A binder to this site on a bacterial Nudix hydrolase domain-containing protein faces a mixed chemical problem. Phenylalanine and leucine side chains lie among arginines, a lysine and a glutamate, so covering the nonpolar surface also displaces water from charged groups.

Target sequence: MSESLYTHAGGIVIRFEDKRPQYLLVRSSTDMSCWIFPKGHIKPGESPEMAALREVREETGIIAEILSILCESNFAKETERVRVLYFVMRYRESGDALEDREVKWCGYEEAIATLSFDDAREILRKANAFFRSSL

Starting nanobody sequence: EVQLVESGGGTVQPGGSLRLSCEVSGTGFRPFYMGWDRQAPGKQRELVATIFQESITTYADSVKGRFAISRDKDKNTVYLEMNNLKPEDTAVYYCDVLAIDLVLEEYDESWGQGTQVTVSS

Co-folded model of the target and the binder:
């Protein structure tokens, strides 16, 4: 079994408003009191890139463009190992969501306060710093 | 604010070549994403080619092998070399730039005014 195999893929979708980044958050489908990044299972025959874009579109209605791989997040959930590959994405346009989940766009400070889990907050910190590391 | 100066459009015959340029300026801003969109009459605007940071490039399937994007870091200029042009490449091409001012922690999202590329006999 390859350690690089991912079960899930997700997106840190960024748009810019008033010269500041805003991040796309969505309610968790398993605990609607929680805010998370959009993510979901990679389907058979689907690349992680395709899965991330599809899950972002289906869960939020947002059509995005992948800029880069960002990081992975691994954890156990019940009897399953969950290995998520996250991508930094640029907002392009809004379309129709397939799921009825609450979404919101948050500036960095609001997103830090809104996200429900420490590992998601660490992922956000990496995304926020992402463009500075390339310079 | 970031300022963009586009050039290189024009009319060519099928099979011809053009090179688009977009020079990016702005005190304190550093481009980290540069690229080209295009929009033909009555069509949706589509992504053509991008260069992220200094080396990560993407291309629309319709242009792979024919178009090449590159950047000159010293001049903050992005180029689109368009070869073997086809009538379906006829469109207005827009420079697309994201830049950051690290001191102010401000982002600038800029689009060029557009330059016409026409491929006709």
């Amino acid at each position: 079994m390859s350690e690089s195999l991912y079960t899930h893929a997700g997106g840190i979708v960024i748009r810019f408003e008033d010269k500041r980044p805003q991040y796309l958050l969505v309610r968790s489908s398993t605990d609607m009191s929680c805010w998370i990044f959009p993510k979901g299972h990679i389907k058979p025959g689907e690349s992680p890139e395709m899965a991330a874009l599809r899950e972002v579109r289906e869960e939020t209605g947002i059509i995005a463009e992948i800029l880069s791989i960002l990081c992975e997040s691994n954890f156990a959930k019940e009897t399953e190992r969950v290995r998520v590959l996250y991508f930094v994405m640029r907002y392009r346009e809004s379309g129709d969501a397939l799921e009825d989940r609450e979404v919101k766009w948050c500036g960095y400070e609001e997103a830090i306060a809104t996200l429900s889990f420490d590992d998601a907050r660490e992922i956000l910190r990496k995304a926020n710093a992402f463009f500075r590391s390339s310079l | 604010e970031v300022q963009l100066v586009e050039s290189g459009g024009g009319t060519v015959q099928p099979g011809g070549s053009l090179r688009l340029s977009c020079e990016v300026s702005g005190t304190g801003f550093r481009p980290f994403y540069m690229g080209w969109d295009r929009q033909a009459p009555g069509k949706q605007r589509e992504l053509v080619a991008t260069i992220f940071q200094e080396s990560i490039t993407t291309y629309a399937d319709s242009v792979k092998g024919r178009f090449a994007i590159s950047r000159d870091k010293d001049k903050n200029t992005v180029y689109l070399e368009m070869n073997n042009l086809k009538p379906e490449d006829t469109a207005v091409y827009y420079c697309d730039v994201l830049a950051i001012d690290l001191v102010l922690e401000e982002y600038d999202e800029s689009w060029g005014q557009g330059t016409q590329v026409t491929v006709s006999s």

All structures here are modeled, and every effect on binding is computed from them rather than measured. Numbering is sequential along each chain and follows no antibody scheme. Substitutions are always in the binder and are applied to the best design so far, called the template.

Trial 1 makes Arg30Val in CDR1, where the arginine rests against target Leu135. The variant is superior by the score and becomes the template. Val30 keeps that contact, and binder Gln53 gains a hydrogen bond to target Ser134. A compact nonpolar group probably suits the neighboring leucine better than a long, charged one.

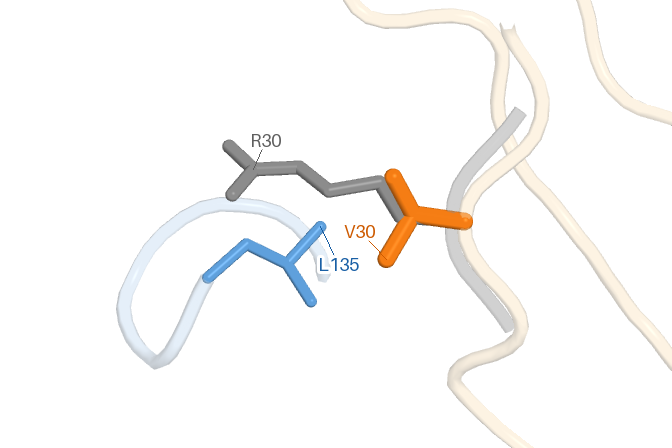
Arg30Val beside target Leu135, with the old side chain gray, the new one orange and the target blue. Dashes in these pictures mark polar contacts in a single prediction; the discussion ignores those that don't recur across predictions.

Trial 2 introduces Tyr107Trp in CDR3. The tyrosine contacts target Phe16, Lys19, Pro21 and Phe131 and shares a backbone hydrogen bond with Lys19. By the score, the result is far inferior, and the template stands. Trp107 retains all but the Pro21 contact, while binder Phe52 leaves target Leu67 and Phe131. In this background, the larger ring may disturb packing well beyond its own position.

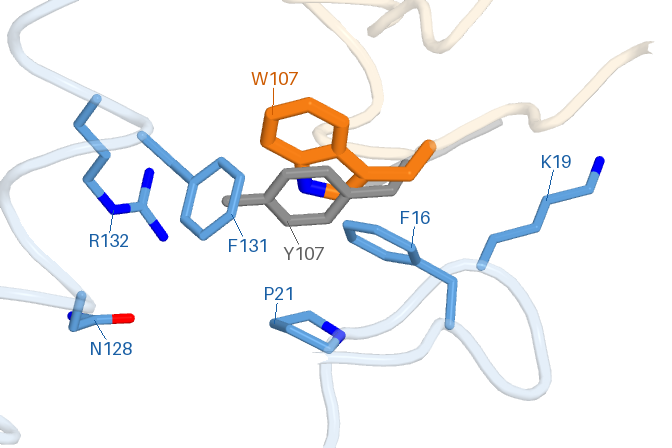
Tyr107Trp with target Phe16, Lys19, Pro21 and Phe131.

Trial 3 combines Phe52Val, Gln53Lys and Thr58Arg in CDR2. Phe52 lies against target Leu67, Phe130 and Phe131, Gln53 hydrogen-bonds to target Ser134, and Thr58 has no persistent partner. The combination proves superior by the score and is carried forward. Val52 still meets target Leu67 and Phe130, and Arg58 reaches target Ile66. Lys53 touches both target phenylalanines and hydrogen-bonds to Ser133 and the Phe130 backbone. Its ammonium group plausibly suits the end of this target helix, although no substitution is isolated.

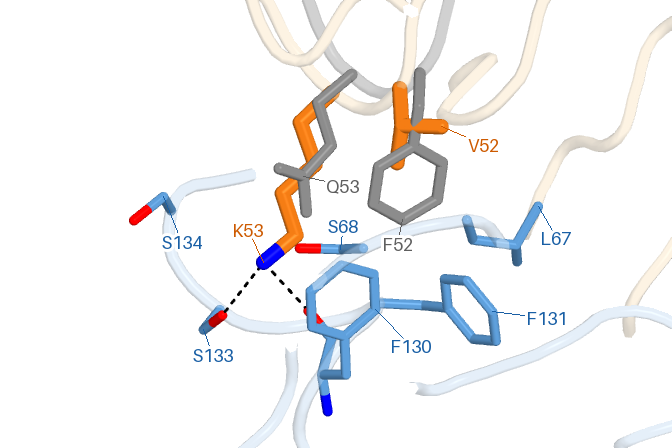
Gln53Lys and Phe52Val near target Leu67, Phe130, Phe131 and Ser133.

Trial 4 applies Arg58Pro in CDR2 with Asp96Arg and Leu98Trp in CDR3. Arg58 touches target Ile66, Asp96 forms salt bridges with target Arg90 and Arg92, and Leu98 contacts target Phe16 and Arg90. Far inferior by the score, this variant is dropped. The binder shifts, Pro58 has no lasting contact, and Trp98 adds target Leu67. Arg96 pairs with target Glu65 but sits near both target arginines, so repulsion is a likely contributor.

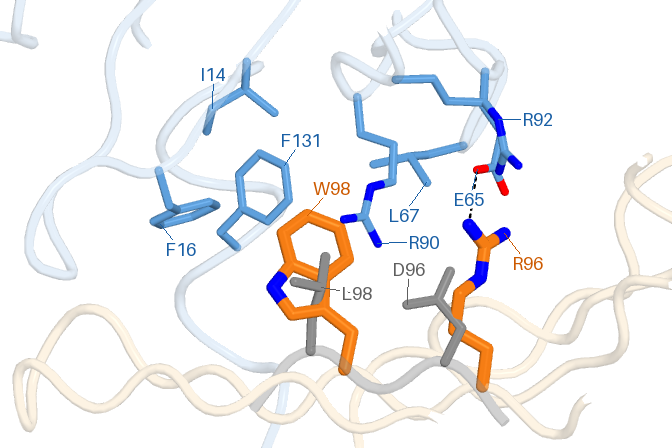
Leu98Trp and Asp96Arg among target Phe16, Glu65, Arg90 and Arg92.

Trial 5 joins Tyr33Arg in CDR1 to Glu106Leu and Tyr107Trp in CDR3. Tyr33 hydrogen-bonds to target Glu65 and Arg90 and touches Leu67, Glu106 pairs with target Lys19, and Tyr107 has the contacts described earlier. The set is superior by the score, and all three enter the template. Arg33 forms a salt bridge with target Glu65, despite the nearby Arg90 and Arg92. Leu106 lies along target Lys19 and Arg20, while Trp107 keeps target Phe16, Phe131 and the backbone bond. Given trial 2, either the tryptophan's effect depends on its surroundings or the other substitutions outweigh its cost.

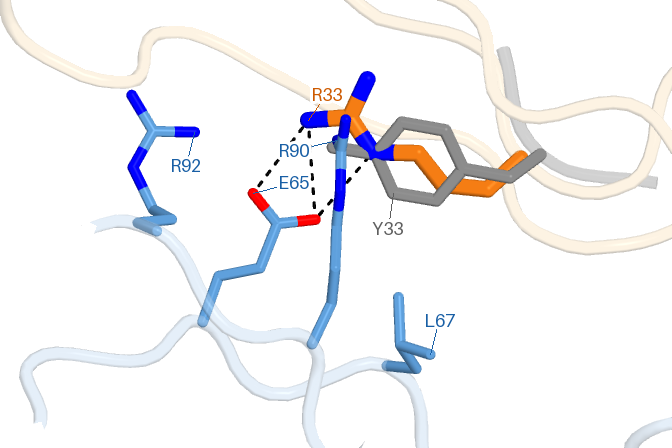
Tyr33Arg with target Glu65, Leu67, Arg90 and Arg92.

Trial 6 tests Phe32Glu, Asp96Val and Leu98Asn. Phe32, in CDR1, covers target Phe130, Phe131 and Leu135, Asp96 pairs with target Arg90, and Leu98 touches target Phe16. The template is retained, as the variant is far inferior by the score. No reliable binding arrangement emerges. Making two nonpolar contacts polar while removing a salt bridge could account for this.

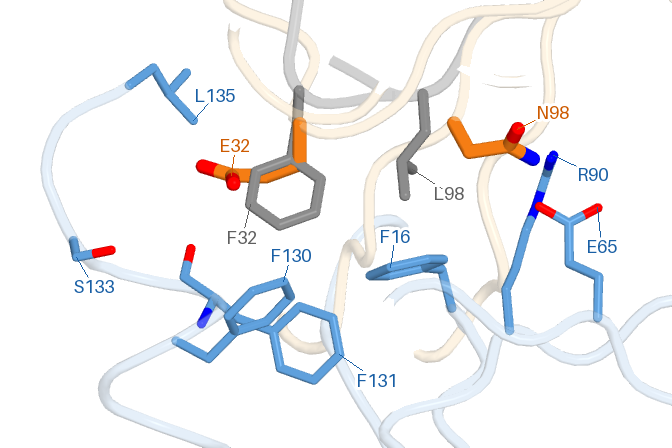
Phe32Glu and Leu98Asn overlaid on the template pose, near target Phe16, Phe130 and Phe131.

Trial 7 makes Lys53Leu alone. The lysine hydrogen-bonds to target Ser133 and the Phe130 backbone, and rests on Phe130 and Leu135. Leucine is far inferior by the score and is not adopted. The binder can no longer be placed with confidence. Because a leucine side chain offers packing but no hydrogen bonds, the lysine's polar tip appears important.

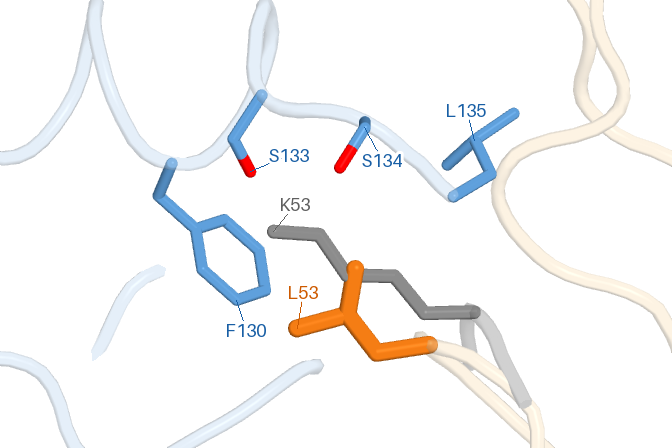
Lys53Leu overlaid on the template pose, beside target Phe130, Ser133 and Leu135.

Trial 8 examines Leu98Met, at a residue touching target Phe16. The two designs are about equal by the score, so leucine stays. Met98 additionally reaches target Leu67, Arg90 and Phe131. These extra contacts bring no evident advantage, perhaps because ordering a flexible side chain has a cost.

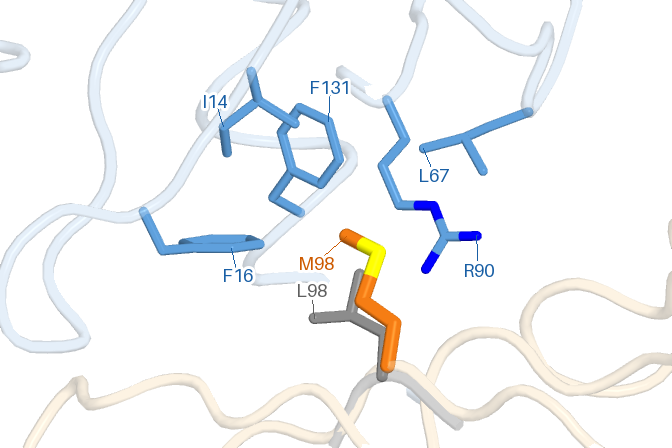
Leu98Met with target Phe16, Leu67, Arg90 and Phe131.

Trial 9 comprises Phe32Leu, Asp96Tyr and Leu106Val. Phe32 meets target Phe130, Phe131 and Leu135, Asp96 bridges to target Arg90, and Leu106 contacts target Lys19 and Arg20. This design is far inferior by the score and is set aside. Its placement is uncertain, but smaller nonpolar side chains and the loss of an acid may each contribute.

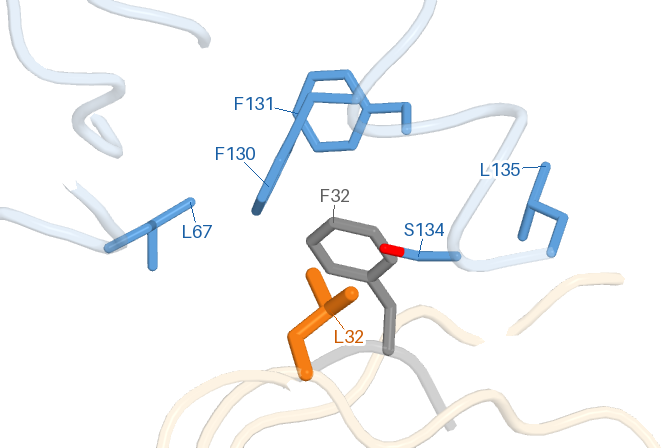
Phe32Leu near target Phe130, Phe131 and Leu135.

Trial 10 uses Leu106Glu to restore the starting residue where leucine lies along target Lys19 and Arg20. By the score, the reversion is far inferior, and Leu106 remains. The model yields no dependable pose. Although glutamate pairs with target Lys19 in an earlier template, this one seems to rely on nonpolar contact, probably with the hydrocarbon stems of the two basic residues.

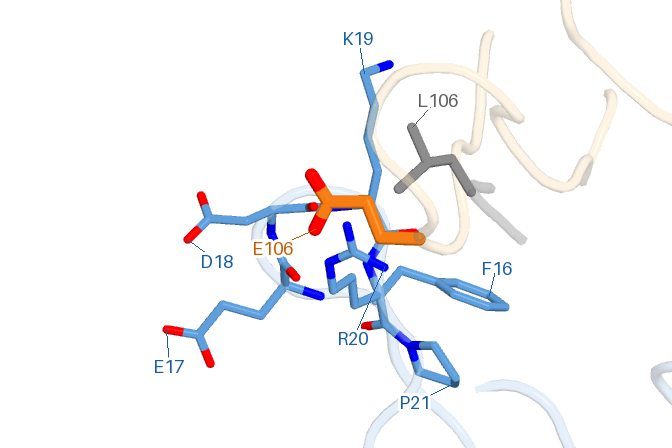
Leu106Glu overlaid on the template pose, beside target Asp18, Lys19 and Arg20.

Trial 11 brings together Val30Met, Ile56Tyr and Leu98Val. Val30 touches target Leu135, Ile56 in CDR2 sits on target Ser68 and Phe130, and Leu98 meets target Phe16. The outcome is inferior by the score, leaving the template unchanged. Met30 only grazes its partner, and Tyr56 loses target Phe130 while brushing Leu67 and Ser68. Val98 contacts target Phe16 and Arg90. The two enlarged side chains may fit less snugly, though their effects cannot be separated from that of Val98.

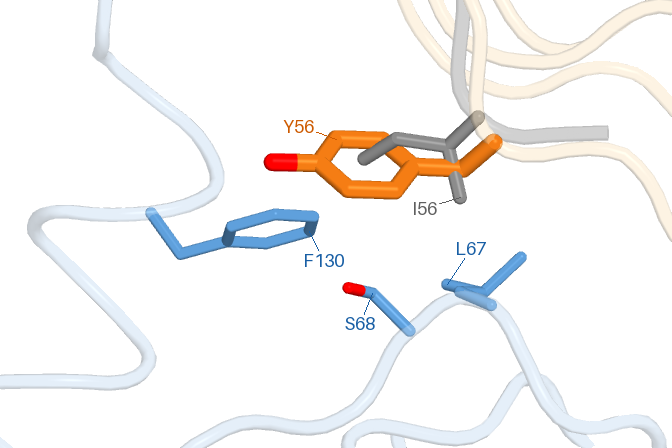
Ile56Tyr with target Leu67, Ser68 and Phe130.

Trial 12 makes Arg33Glu, Trp107Tyr and Glu109Trp. Arg33 pairs with target Glu65, Trp107 covers target Phe16 and Phe131, and Glu109 in CDR3 touches target Phe16 and bridges to Arg90. The variant is discarded as far inferior by the score. Its contacts cannot be assigned reliably. Removing two salt bridges and placing an acid near target Glu65 are plausible causes.

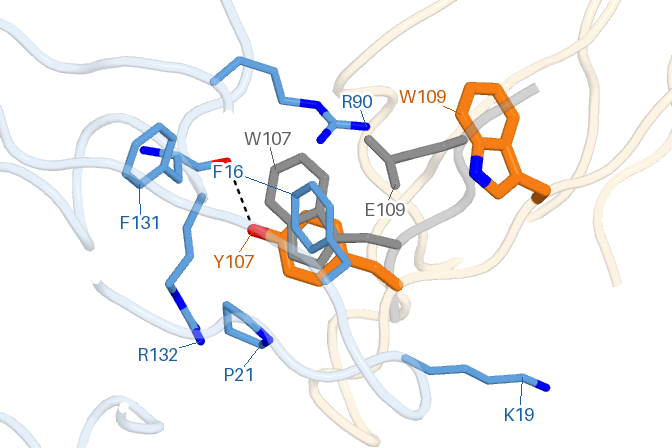
Trp107Tyr and Glu109Trp near target Phe16, Lys19, Arg90 and Phe131.

Trial 13 combines Thr50His, Leu98Val and Leu106Lys. Thr50 in CDR2 lightly brushes target Glu65, Leu98 contacts target Phe16, and Leu106 lies on target Lys19 and Arg20. Together they are far inferior by the score, and none is kept. The binder moves: His50 has no stable partner, Val98 meets target Leu67 and Arg90, and Lys106 scarcely reaches target Phe16. Binder Asp37 also loses its salt bridge to target Arg92. A positive charge facing the target's basic residues may drive the displacement.

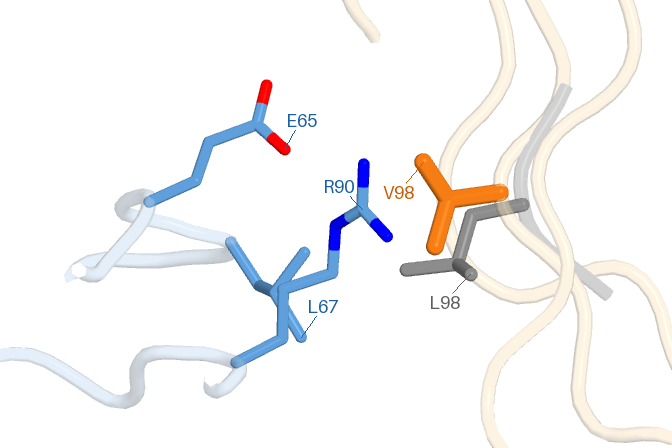
Leu98Val near target Glu65, Leu67 and Arg90, with the template overlaid on the variant's pose.

Trial 14 introduces Glu105Gly in CDR3, where the glutamate forms a salt bridge with target Arg132. Glycine is far inferior by the score, so the template holds. No trustworthy pose results, which could reflect the missing charge pair, a more flexible loop, or both.

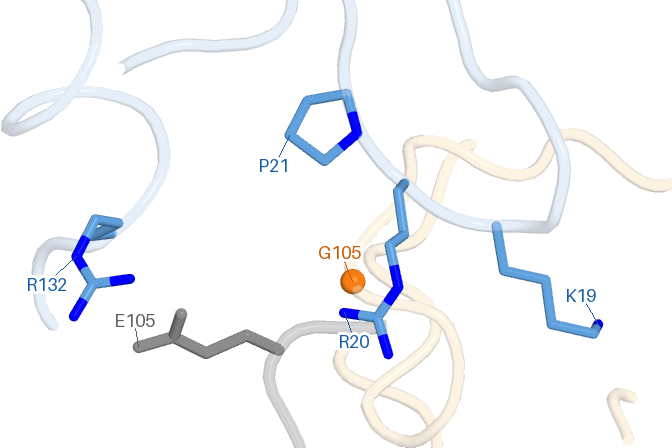
Glu105Gly overlaid on the template pose, near target Arg20 and Arg132.

Trial 15 restores starting residues through Arg33Tyr, Arg58Thr and Trp107Tyr. Arg33 engages target Glu65 and Leu67, Arg58 touches target Ile66, and Trp107 covers target Phe16 and Phe131. The result is inferior by the score and is not carried forward. Tyr33 recovers its hydrogen bonds and Tyr107 regains target Pro21, but Thr58 makes no sustained contact. Binder Phe32 and Ile56 both leave target Phe130, suggesting that the three template residues collectively support packing there.

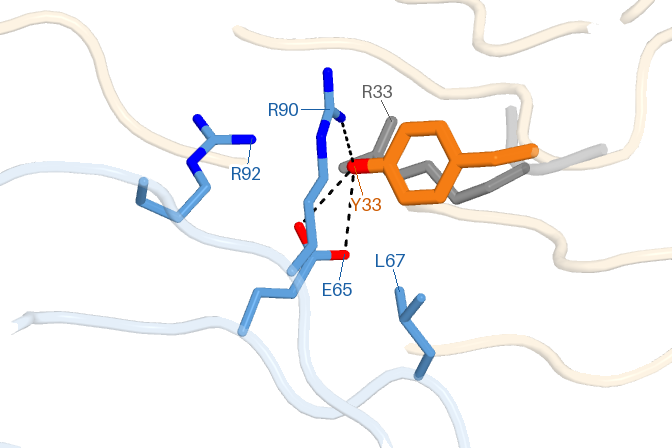
Arg33Tyr with target Glu65, Leu67, Arg90 and Arg92.

The best design overall comes from trial 5 and carries Arg30Val, Tyr33Arg, Phe52Val, Gln53Lys, Thr58Arg, Glu106Leu and Tyr107Trp. It is far superior to the starting nanobody by the score, and its interface is predicted with confidence.

Final sequence: EVQLVESGGGTVQPGGSLRLSCEVSGTGFVPFRMGWDRQAPGKQRELVATIVKESITRYADSVKGRFAISRDKDKNTVYLEMNNLKPEDTAVYYCDVLAIDLVLELWDESWGQGTQVTVSS

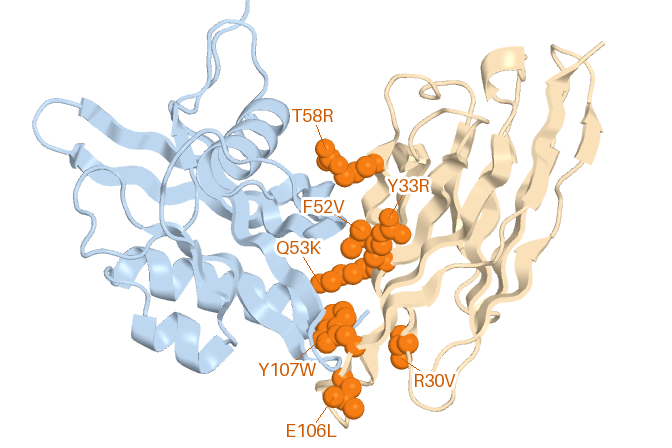
The whole final complex, with the target pale blue, the binder pale orange and side chains that differ from the start as orange spheres.

For this target, the predictions favor nonpolar packing bordered by well-placed polar groups. Single substitutions give the clearest support to four binder residues: a compact Val30 against target Leu135, a hydrogen-bonding Lys53 at target Phe130 and Ser133, an acidic Glu105 opposite target Arg132, and a nonpolar Leu106 along target Lys19 and Arg20. Binder position 98 accepts leucine or methionine against target Phe16.

Combined substitutions suggest, less firmly, keeping binder Phe32, Val52 and Ile56 around target Phe130, Arg33 opposite target Glu65, Arg58 on target Ile66, and the acids Asp96 and Glu109 beside target Arg90. Binder position 107 supplies an aromatic ring and a backbone hydrogen bond, but tryptophan is favored there only alongside other changes. The predictions argue against charge at binder position 106, loss of the polar side chains at 53 or 105, and combinations that remove the acids facing target Arg90. Added contacts alone do not ensure better predicted binding.